Client: Which surface of the target does this minibinder cover? The target is a hemerythrin-like domain-containing protein from leotiomyceta.

Target sequence: MSSNVPPLYTDTPLALIHTPKFETGKDDPFTMEASHMALSHNSFIRGFNTIYQQAPRLKPSDKTDFAGYCIAWADLVLTHHHYEETDFFPNVDKAAGQTGLMAGAVHEHEAFSTGLTRFKTYLVDKGADFDSDELISILDSFKDPLYDHLKSEPGQIVALSKYNTKEHPIDILAIADAAGKKVVTIPFLFSTLPVFFLNQETHEFEDGMWHGVFPPLGTVAKAVMNKAVPMWNSGRRWRFVSCDADGKAKRLAV

Starting binder: SDDDLDLPGLSKSERIEHLVANVLFKLSDHGGNDDDKSGPSAAQVRTEIKNYKRNLKKNGIDPDDPDSKEGKLARFVLDELKAVLKRQEKLEA

Computed backbone of the complex, before any changes:
Amino acid sequence: MSSNVPPLYTDTPLALIHTPKFETGKDDPFTMEASHMALSHNSFIRGFNTIYQQAPRLKPSDKTDFAGYCIAWADLVLTHHHYEETDFFPNVDKAAGQTGLMAGAVHEHEAFSTGLTRFKTYLVDKGADFDSDELISILDSFKDPLYDHLKSEPGQIVALSKYNTKEHPIDILAIADAAGKKVVTIPFLFSTLPVFFLNQETHEFEDGMWHGVFPPLGTVAKAVMNKAVPMWNSGRRWRFVSCDADGKAKRLAV
Amino acid sequence: SDDDLDLPGLSKSERIEHLVANVLFKLSDHGGNDDDKSGPSAAQVRTEIKNYKRNLKKNGIDPDDPDSKEGKLARFVLDELKAVLKRQEKLEA
């Protein structure tokens, strides 16, 4: 049995990013929101890496489930950036009394969103008939602009603090929380959100400081979200994730 | 009854998704404190367990049916809610 164990996950081709909280020790709301953003981005990075590492090793019988996993990952990343543009960023602008404070991030989203959409469309069109080399080629076509954005946005969030004034207070954590709650619809909860939680390693990352802390879920929500929701069709599609329900790294499925 | 409770556009799978999401959202306390590890009261959890069981029956989902994927999810969620109830009762004692 042990001689046929699949490889361990590695942080390749994309390295994880460190949180501003870990790097600076600061506790202000902008550092904390930027840190939450970095943690969310690390789930996207691990998801990308799981797809990149497993695609070349799939058996034909894996392809339907793997396509579903990849589509869920693409939906996660697309939906995250959509809500930033339609809710989070506009409400930051409104609070600051200025427009376009995150225009740089919006331009960064444009640089990878076409490639990410092509990735999703390819898998929807092909289903189990996708070619792994073509899939990797599409990933490579948007990998660099995606990663550059994922690295740069936390610093852009920290920089928003200079627009937080007595006259125009910016409650960045409340604005982000409101945006995040709107993302979690019933379809998103069951079809997409497991990619996020099951690619969130918390035991080793930054000395475990985020374990049990991020995402900030109540005890009931945590039990349902981490254990119950992923089991829904989870024995098939979600087997390709990098972490178990407790945020501990696991071996890859293939 | 023989009355078909399947609404147009809602499969058995869609029904369990709504029921699980409903109990999750009600017990997440959307108007409450999201950093509170204690969570909702034991009384609130008891009420939501009772409502969840009733809604499962109304929607034709049997948590004791080992051959139903909807039943298996329903059972798992019910067991997690009962574990939370025990914890809340202990904290309040």

Consultant: The binder's first and third helices cover a largely hydrophobic patch, which includes the target's Ile186, Leu189, Phe190, Val220, Val224 and Trp232. All structures and outcomes here are computed, and none has been confirmed by experiment. Each design is compared with the template, the best binder up to that point.

Client: What does V20L do to the binder?

Consultant: It scores far below the template. Val20, in the first helix, rests against the target's Phe190, and with leucine there is no reliable model of the complex. The space may be too tight for a longer side chain.

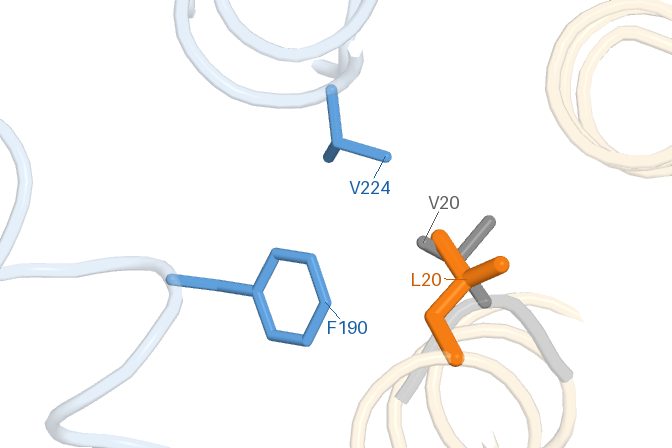
V20L near the target's Phe190 and Val224, with the old side chain gray, the new one orange and target residues blue. Throughout, dashed lines are the polar contacts of just the one model drawn; some don't hold up in repeat predictions, and the text doesn't count them.

Client: And E70D?

Consultant: Predicted affinity decreases. Glu70, in the third helix, lies against the target's Trp232, while aspartate hardly reaches it. The charge is the same, so the shorter chain is the likely cause. The binder's Leu24 also loses the target's Met225.

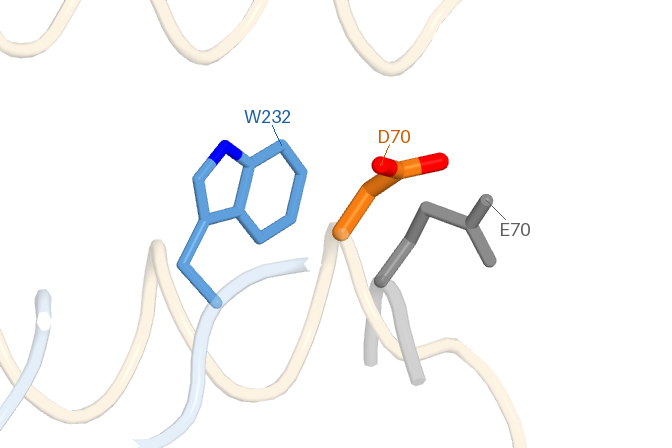
E70D beside the target's Trp232.

Client: How does Q88R fare?

Consultant: It is superior by the score and becomes the template. Neither residue at this third-helix position keeps a contact with the target. A salt bridge appears between the binder's Glu80 and the target's Lys227, so the benefit may be indirect.

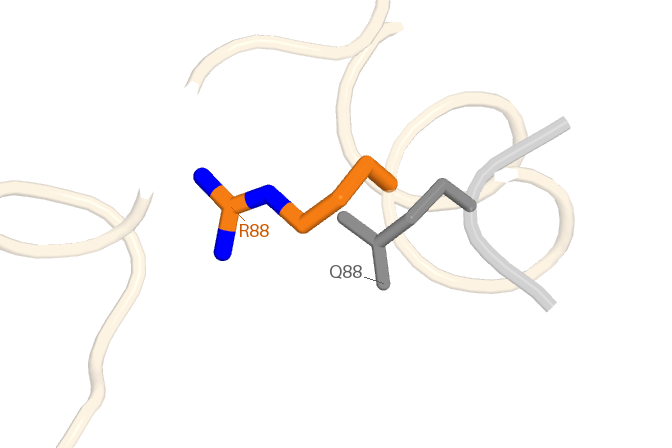
Q88R, with no target residue near enough to draw.

Client: What about K86A?

Consultant: It scores level with the template, so Lys86 stays. Neither lysine nor alanine engages the target from this part of the third helix. The binder's Phe25 picks up the target's Ile186, to no evident advantage.

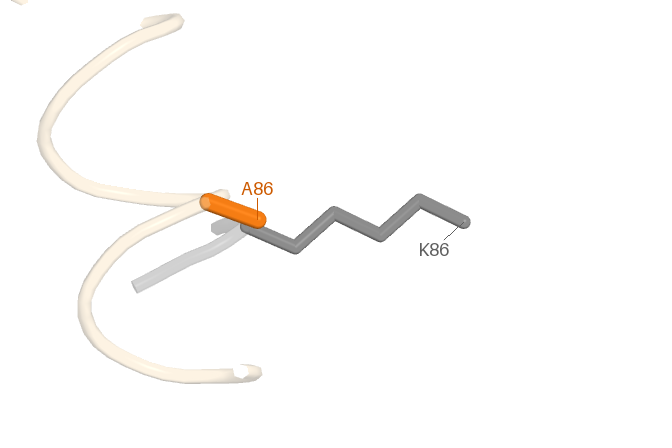
K86A, with no target residue in drawing range.

Client: What happens with H30W?

Consultant: The design is inferior by the score. His30, in the first helix, only grazes the target's Asp177 and Lys181, whereas tryptophan settles against its Val184, Leu189, Leu217 and Met225. However, the salt bridge from the binder's Glu80 disappears. Accommodating the large ring may cost more than the added hydrophobic contact returns.

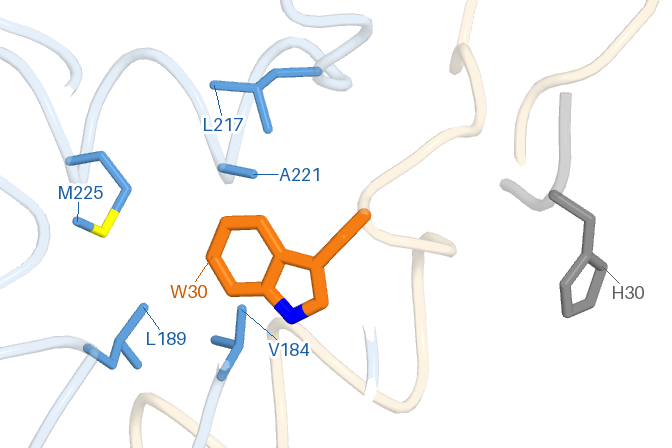
H30W among the target's Val184, Leu189, Leu217, Ala221 and Met225, with the old binder overlaid on the new pose.

Client: And K72R?

Consultant: Predicted affinity is essentially unchanged, and the template stands. Lys72, in the third helix, just brushes the target's Met231. Arginine keeps the positive charge and makes no lasting contact, so little seems to be at stake.

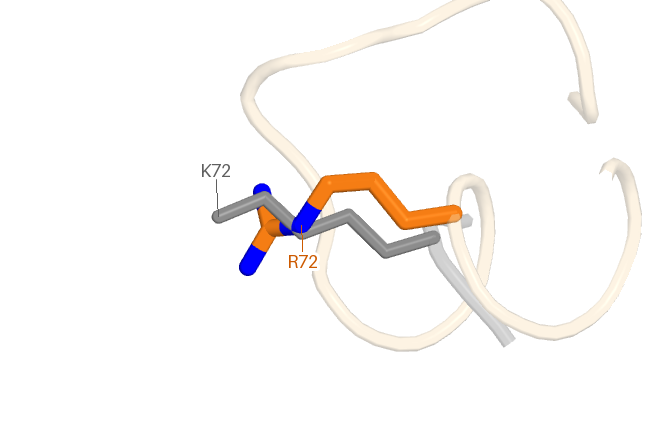
K72R, with no target residue shown nearby.

Client: What does E17Q do?

Consultant: It scores about the same and is not carried forward. Glu17, in the first helix, touches the target's Phe190 and Trp232 and hydrogen-bonds to the latter. Glutamine keeps only Phe190, and a backbone hydrogen bond from the binder's Gly32 to the target's Gly218 also goes. Neither bond appears essential here.

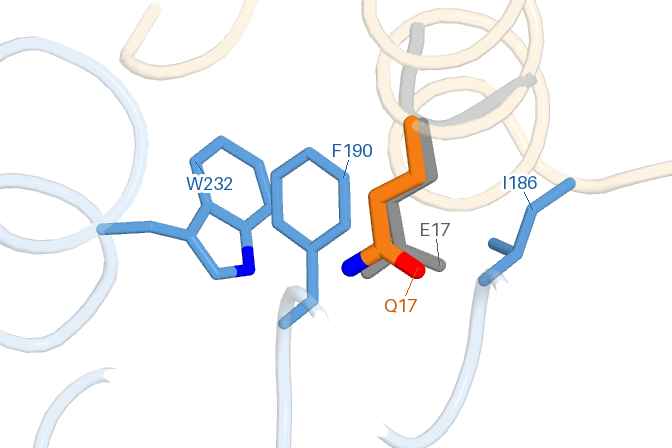
E17Q with the target's Ile186, Phe190 and Trp232.

Client: How about R87M?

Consultant: That scores below the template. Arginine and methionine both only skim the target's Thr219 from the third helix, so the contacts don't explain the drop. A polar side chain may better suit this spot beside a hydroxyl group.

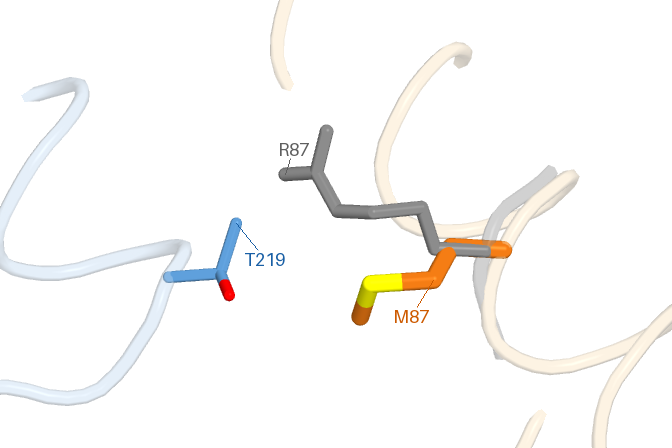
R87M next to the target's Thr219.

Client: What comes of S13P/D34A/F76W?

Consultant: Predicted affinity decreases sharply. Pro13 still meets the target's Trp232, as serine does, though proline can strain a helix. In the loop, Asp34 lies against the target's Gly218 and Thr219 and hydrogen-bonds to the threonine's side chain and backbone; alanine keeps only a bond through its own backbone. In the third helix, Phe76 covers the target's Lys227, Ala228 and Met231, but tryptophan retains just Met231. Any of these substitutions could be responsible.

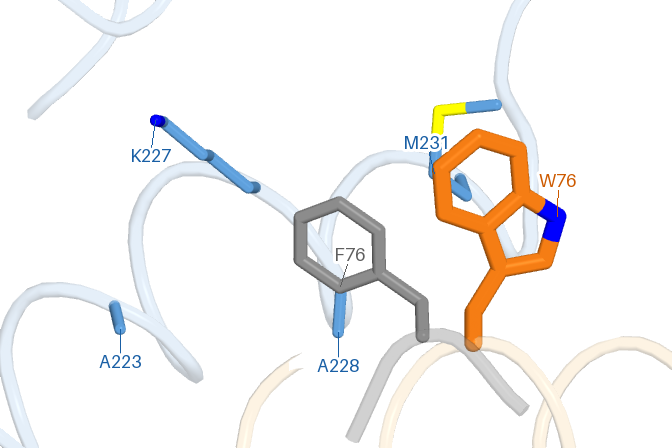
F76W with the target's Ala223, Lys227, Ala228 and Met231.

Client: And L27I/N33V/R87Y?

Consultant: It is far inferior by the score, and yields no trustworthy pose. In the template, Leu27 of the first helix sits on the target's Val220, loop residue Asn33 grazes its Pro216 to Gly218, and Arg87 skims its Thr219. Isoleucine and valine branch close to the backbone and tyrosine adds a rigid ring, but I can't separate their effects.

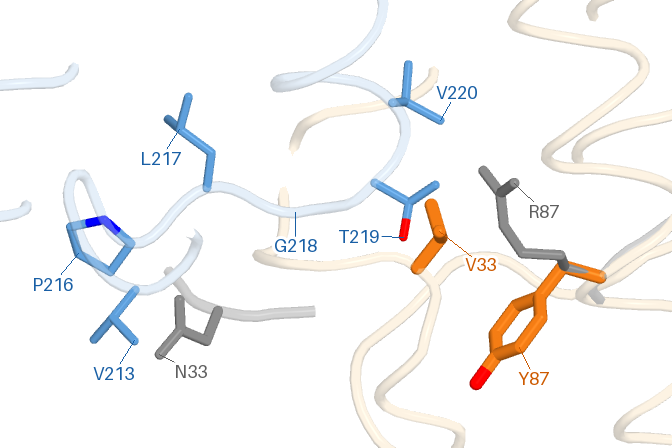
N33V and R87Y, overlaid on the template's pose, near the target's Val213 and Pro216 through Val220.

Client: What about E17S/D29E/E70Q?

Consultant: Predicted affinity decreases. Ser17 keeps the target's Phe190 but loses Trp232. Glu29, in the first helix, gives up aspartate's faint contact with the target's Lys181, while Gln70 still lies against Trp232. The binder gains contacts with the target's Pro187, Val220 and Ala223, but its Ser13 leaves Trp232 and its His18 and Ala21 leave Ile186. That loosening of the first helix may matter, though no single substitution can be blamed.

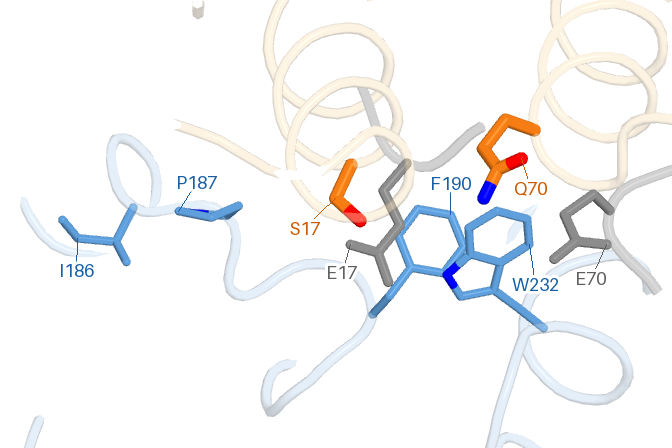
E17S and E70Q with the target's Ile186, Pro187, Phe190 and Trp232.

Client: How does D35N do?

Consultant: It scores above the template and replaces it. This loop position has no stable target contact either way, but the packing shifts. The binder's His18, Ala21 and Leu24 gain the target's Pro187, Leu189 and Val220, respectively, while its Leu24, Leu27 and Leu73 lose Met225, Val220 and Ala228. Removing a charge from a run of aspartates may let the loop settle differently.

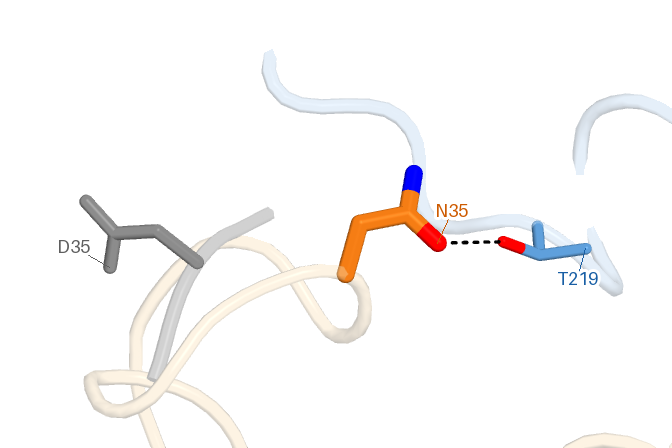
D35N near the target's Thr219, with the old binder overlaid on the new pose.

Client: And Y52F?

Consultant: It scores far below the template. Neither residue holds a target contact from the second helix. Even so, the binder's His18, Ala21 and Leu73 lose the target's Pro187, Leu189 and Phe190, although Leu73 regains Ala228. Tyrosine's hydroxyl may help to organize the binder's own fold.

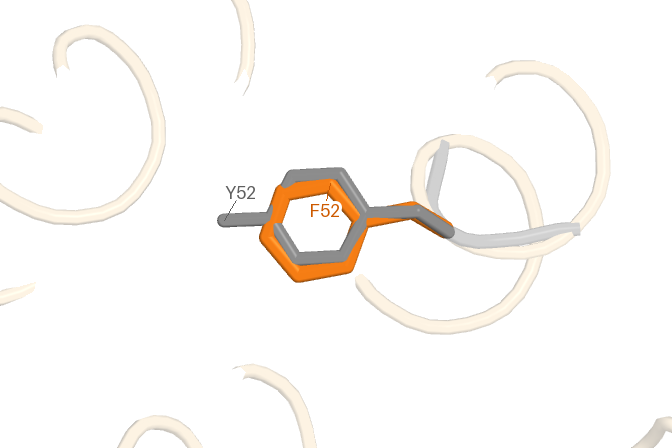
Y52F, with the old binder overlaid on the new pose and no target residue close enough to draw.

Client: What does E48Q/R75K/V84L give?

Consultant: Predicted affinity increases, and this is the new template. Position 48 in the second helix and position 75 in the third stay clear of the target. Val84, also in the third, only brushes the target's Thr219 and Val220, whereas the longer leucine sits against Val220. The binder's His18 loses the target's Pro187. Better hydrophobic packing is a plausible explanation, but leucine's share isn't isolated.

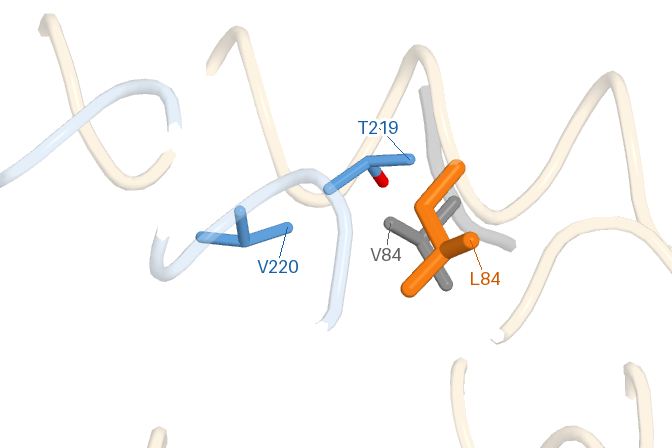
V84L beside the target's Thr219 and Val220.

Client: What about L73R?

Consultant: The design is markedly inferior by the score. Arginine still touches the target's Trp232 from the third helix, as leucine does. But the binder's Ser13 and Ile16 lose that ring and Glu17 loses its hydrogen bond to it, while Phe25 gains the target's Leu189. A long, charged side chain probably disrupts the cluster around the tryptophan.

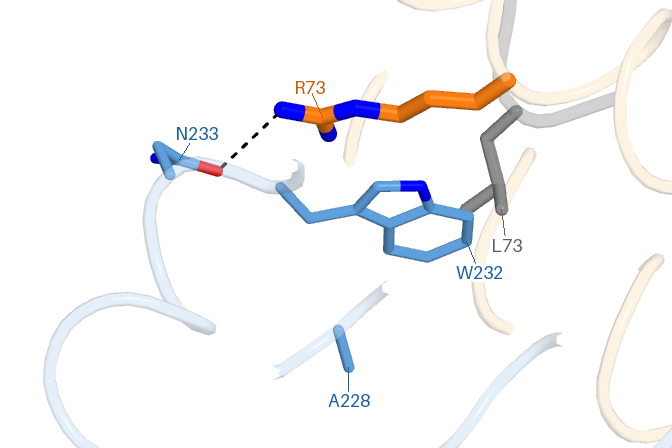
L73R with the target's Ala228, Trp232 and Asn233.

Client: And F25Y/L73R/L84E?

Consultant: Predicted affinity decreases steeply, and the binder shifts on the target. Tyr25 keeps phenylalanine's contact with the target's Val184 and adds Leu189, and Glu84 puts a charge against its hydrophobic Val220. Arg73 still touches Trp232, with the same losses around that ring as before. The binder's Val20 now reaches the target's Val224 and Trp232, and its Glu17 bonds to Ser234. L73R is very costly alone, so the effects of the other substitutions remain unclear.

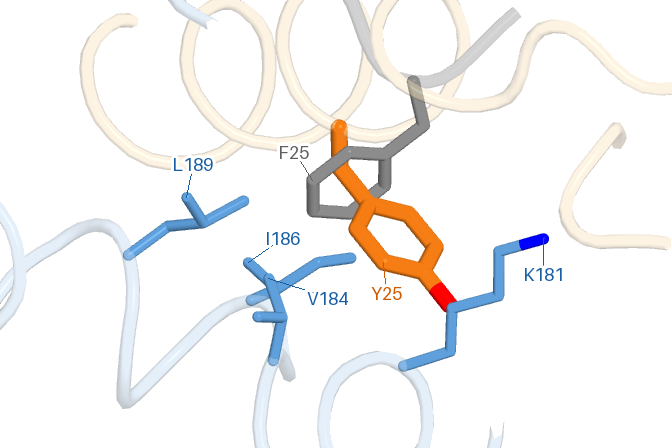
F25Y with the target's Lys181, Val184, Ile186 and Leu189.

Client: Which design is best overall?

Consultant: The one carrying D35N/E48Q/R75K/V84L/Q88R. It scores far above the starting binder, and its interface is predicted with confidence.

Final binder: SDDDLDLPGLSKSERIEHLVANVLFKLSDHGGNDNDKSGPSAAQVRTQIKNYKRNLKKNGIDPDDPDSKEGKLAKFVLDELKALLKRREKLEA

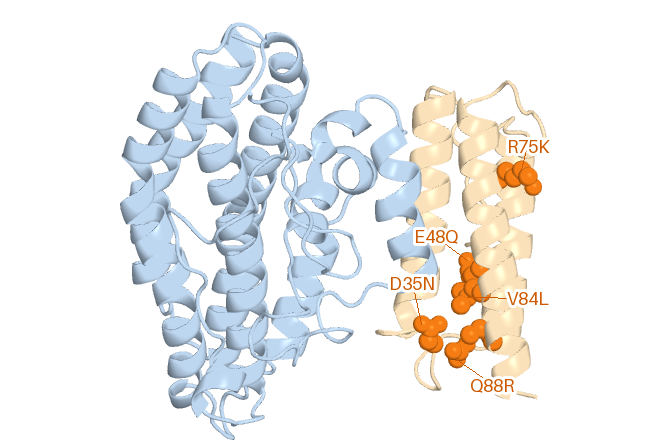
The final complex, with the target pale blue, the binder pale orange and side chains that differ from the start as orange spheres.

Client: So what does this target want from a binder?

Consultant: The predictions favor closely fitted hydrophobic side chains. The target's Trp232 is enclosed by the binder's Ser13, Ile16, Glu17, Lys69 and Leu73, with leucine much preferred to arginine at 73. Its Phe190 suits a compact valine at 20. The binder's Ala21 and Phe25 cover the target's Ile186, Leu189 and Val184, its Leu24, Leu81 and Leu84 gather on Val220, and its aromatic Phe76 lies along the helix from Ala223 to Ala228.

At the polar edge, the binder's Asp34 and Arg87 hydrogen-bond to the target's Thr219. Away from direct contact, the predictions favor Asn35, Tyr52 and Arg88. They argue against extra bulk at binder positions 20 and 30, shortening Glu70, swapping Arg87 for methionine, and putting a positive charge at 73.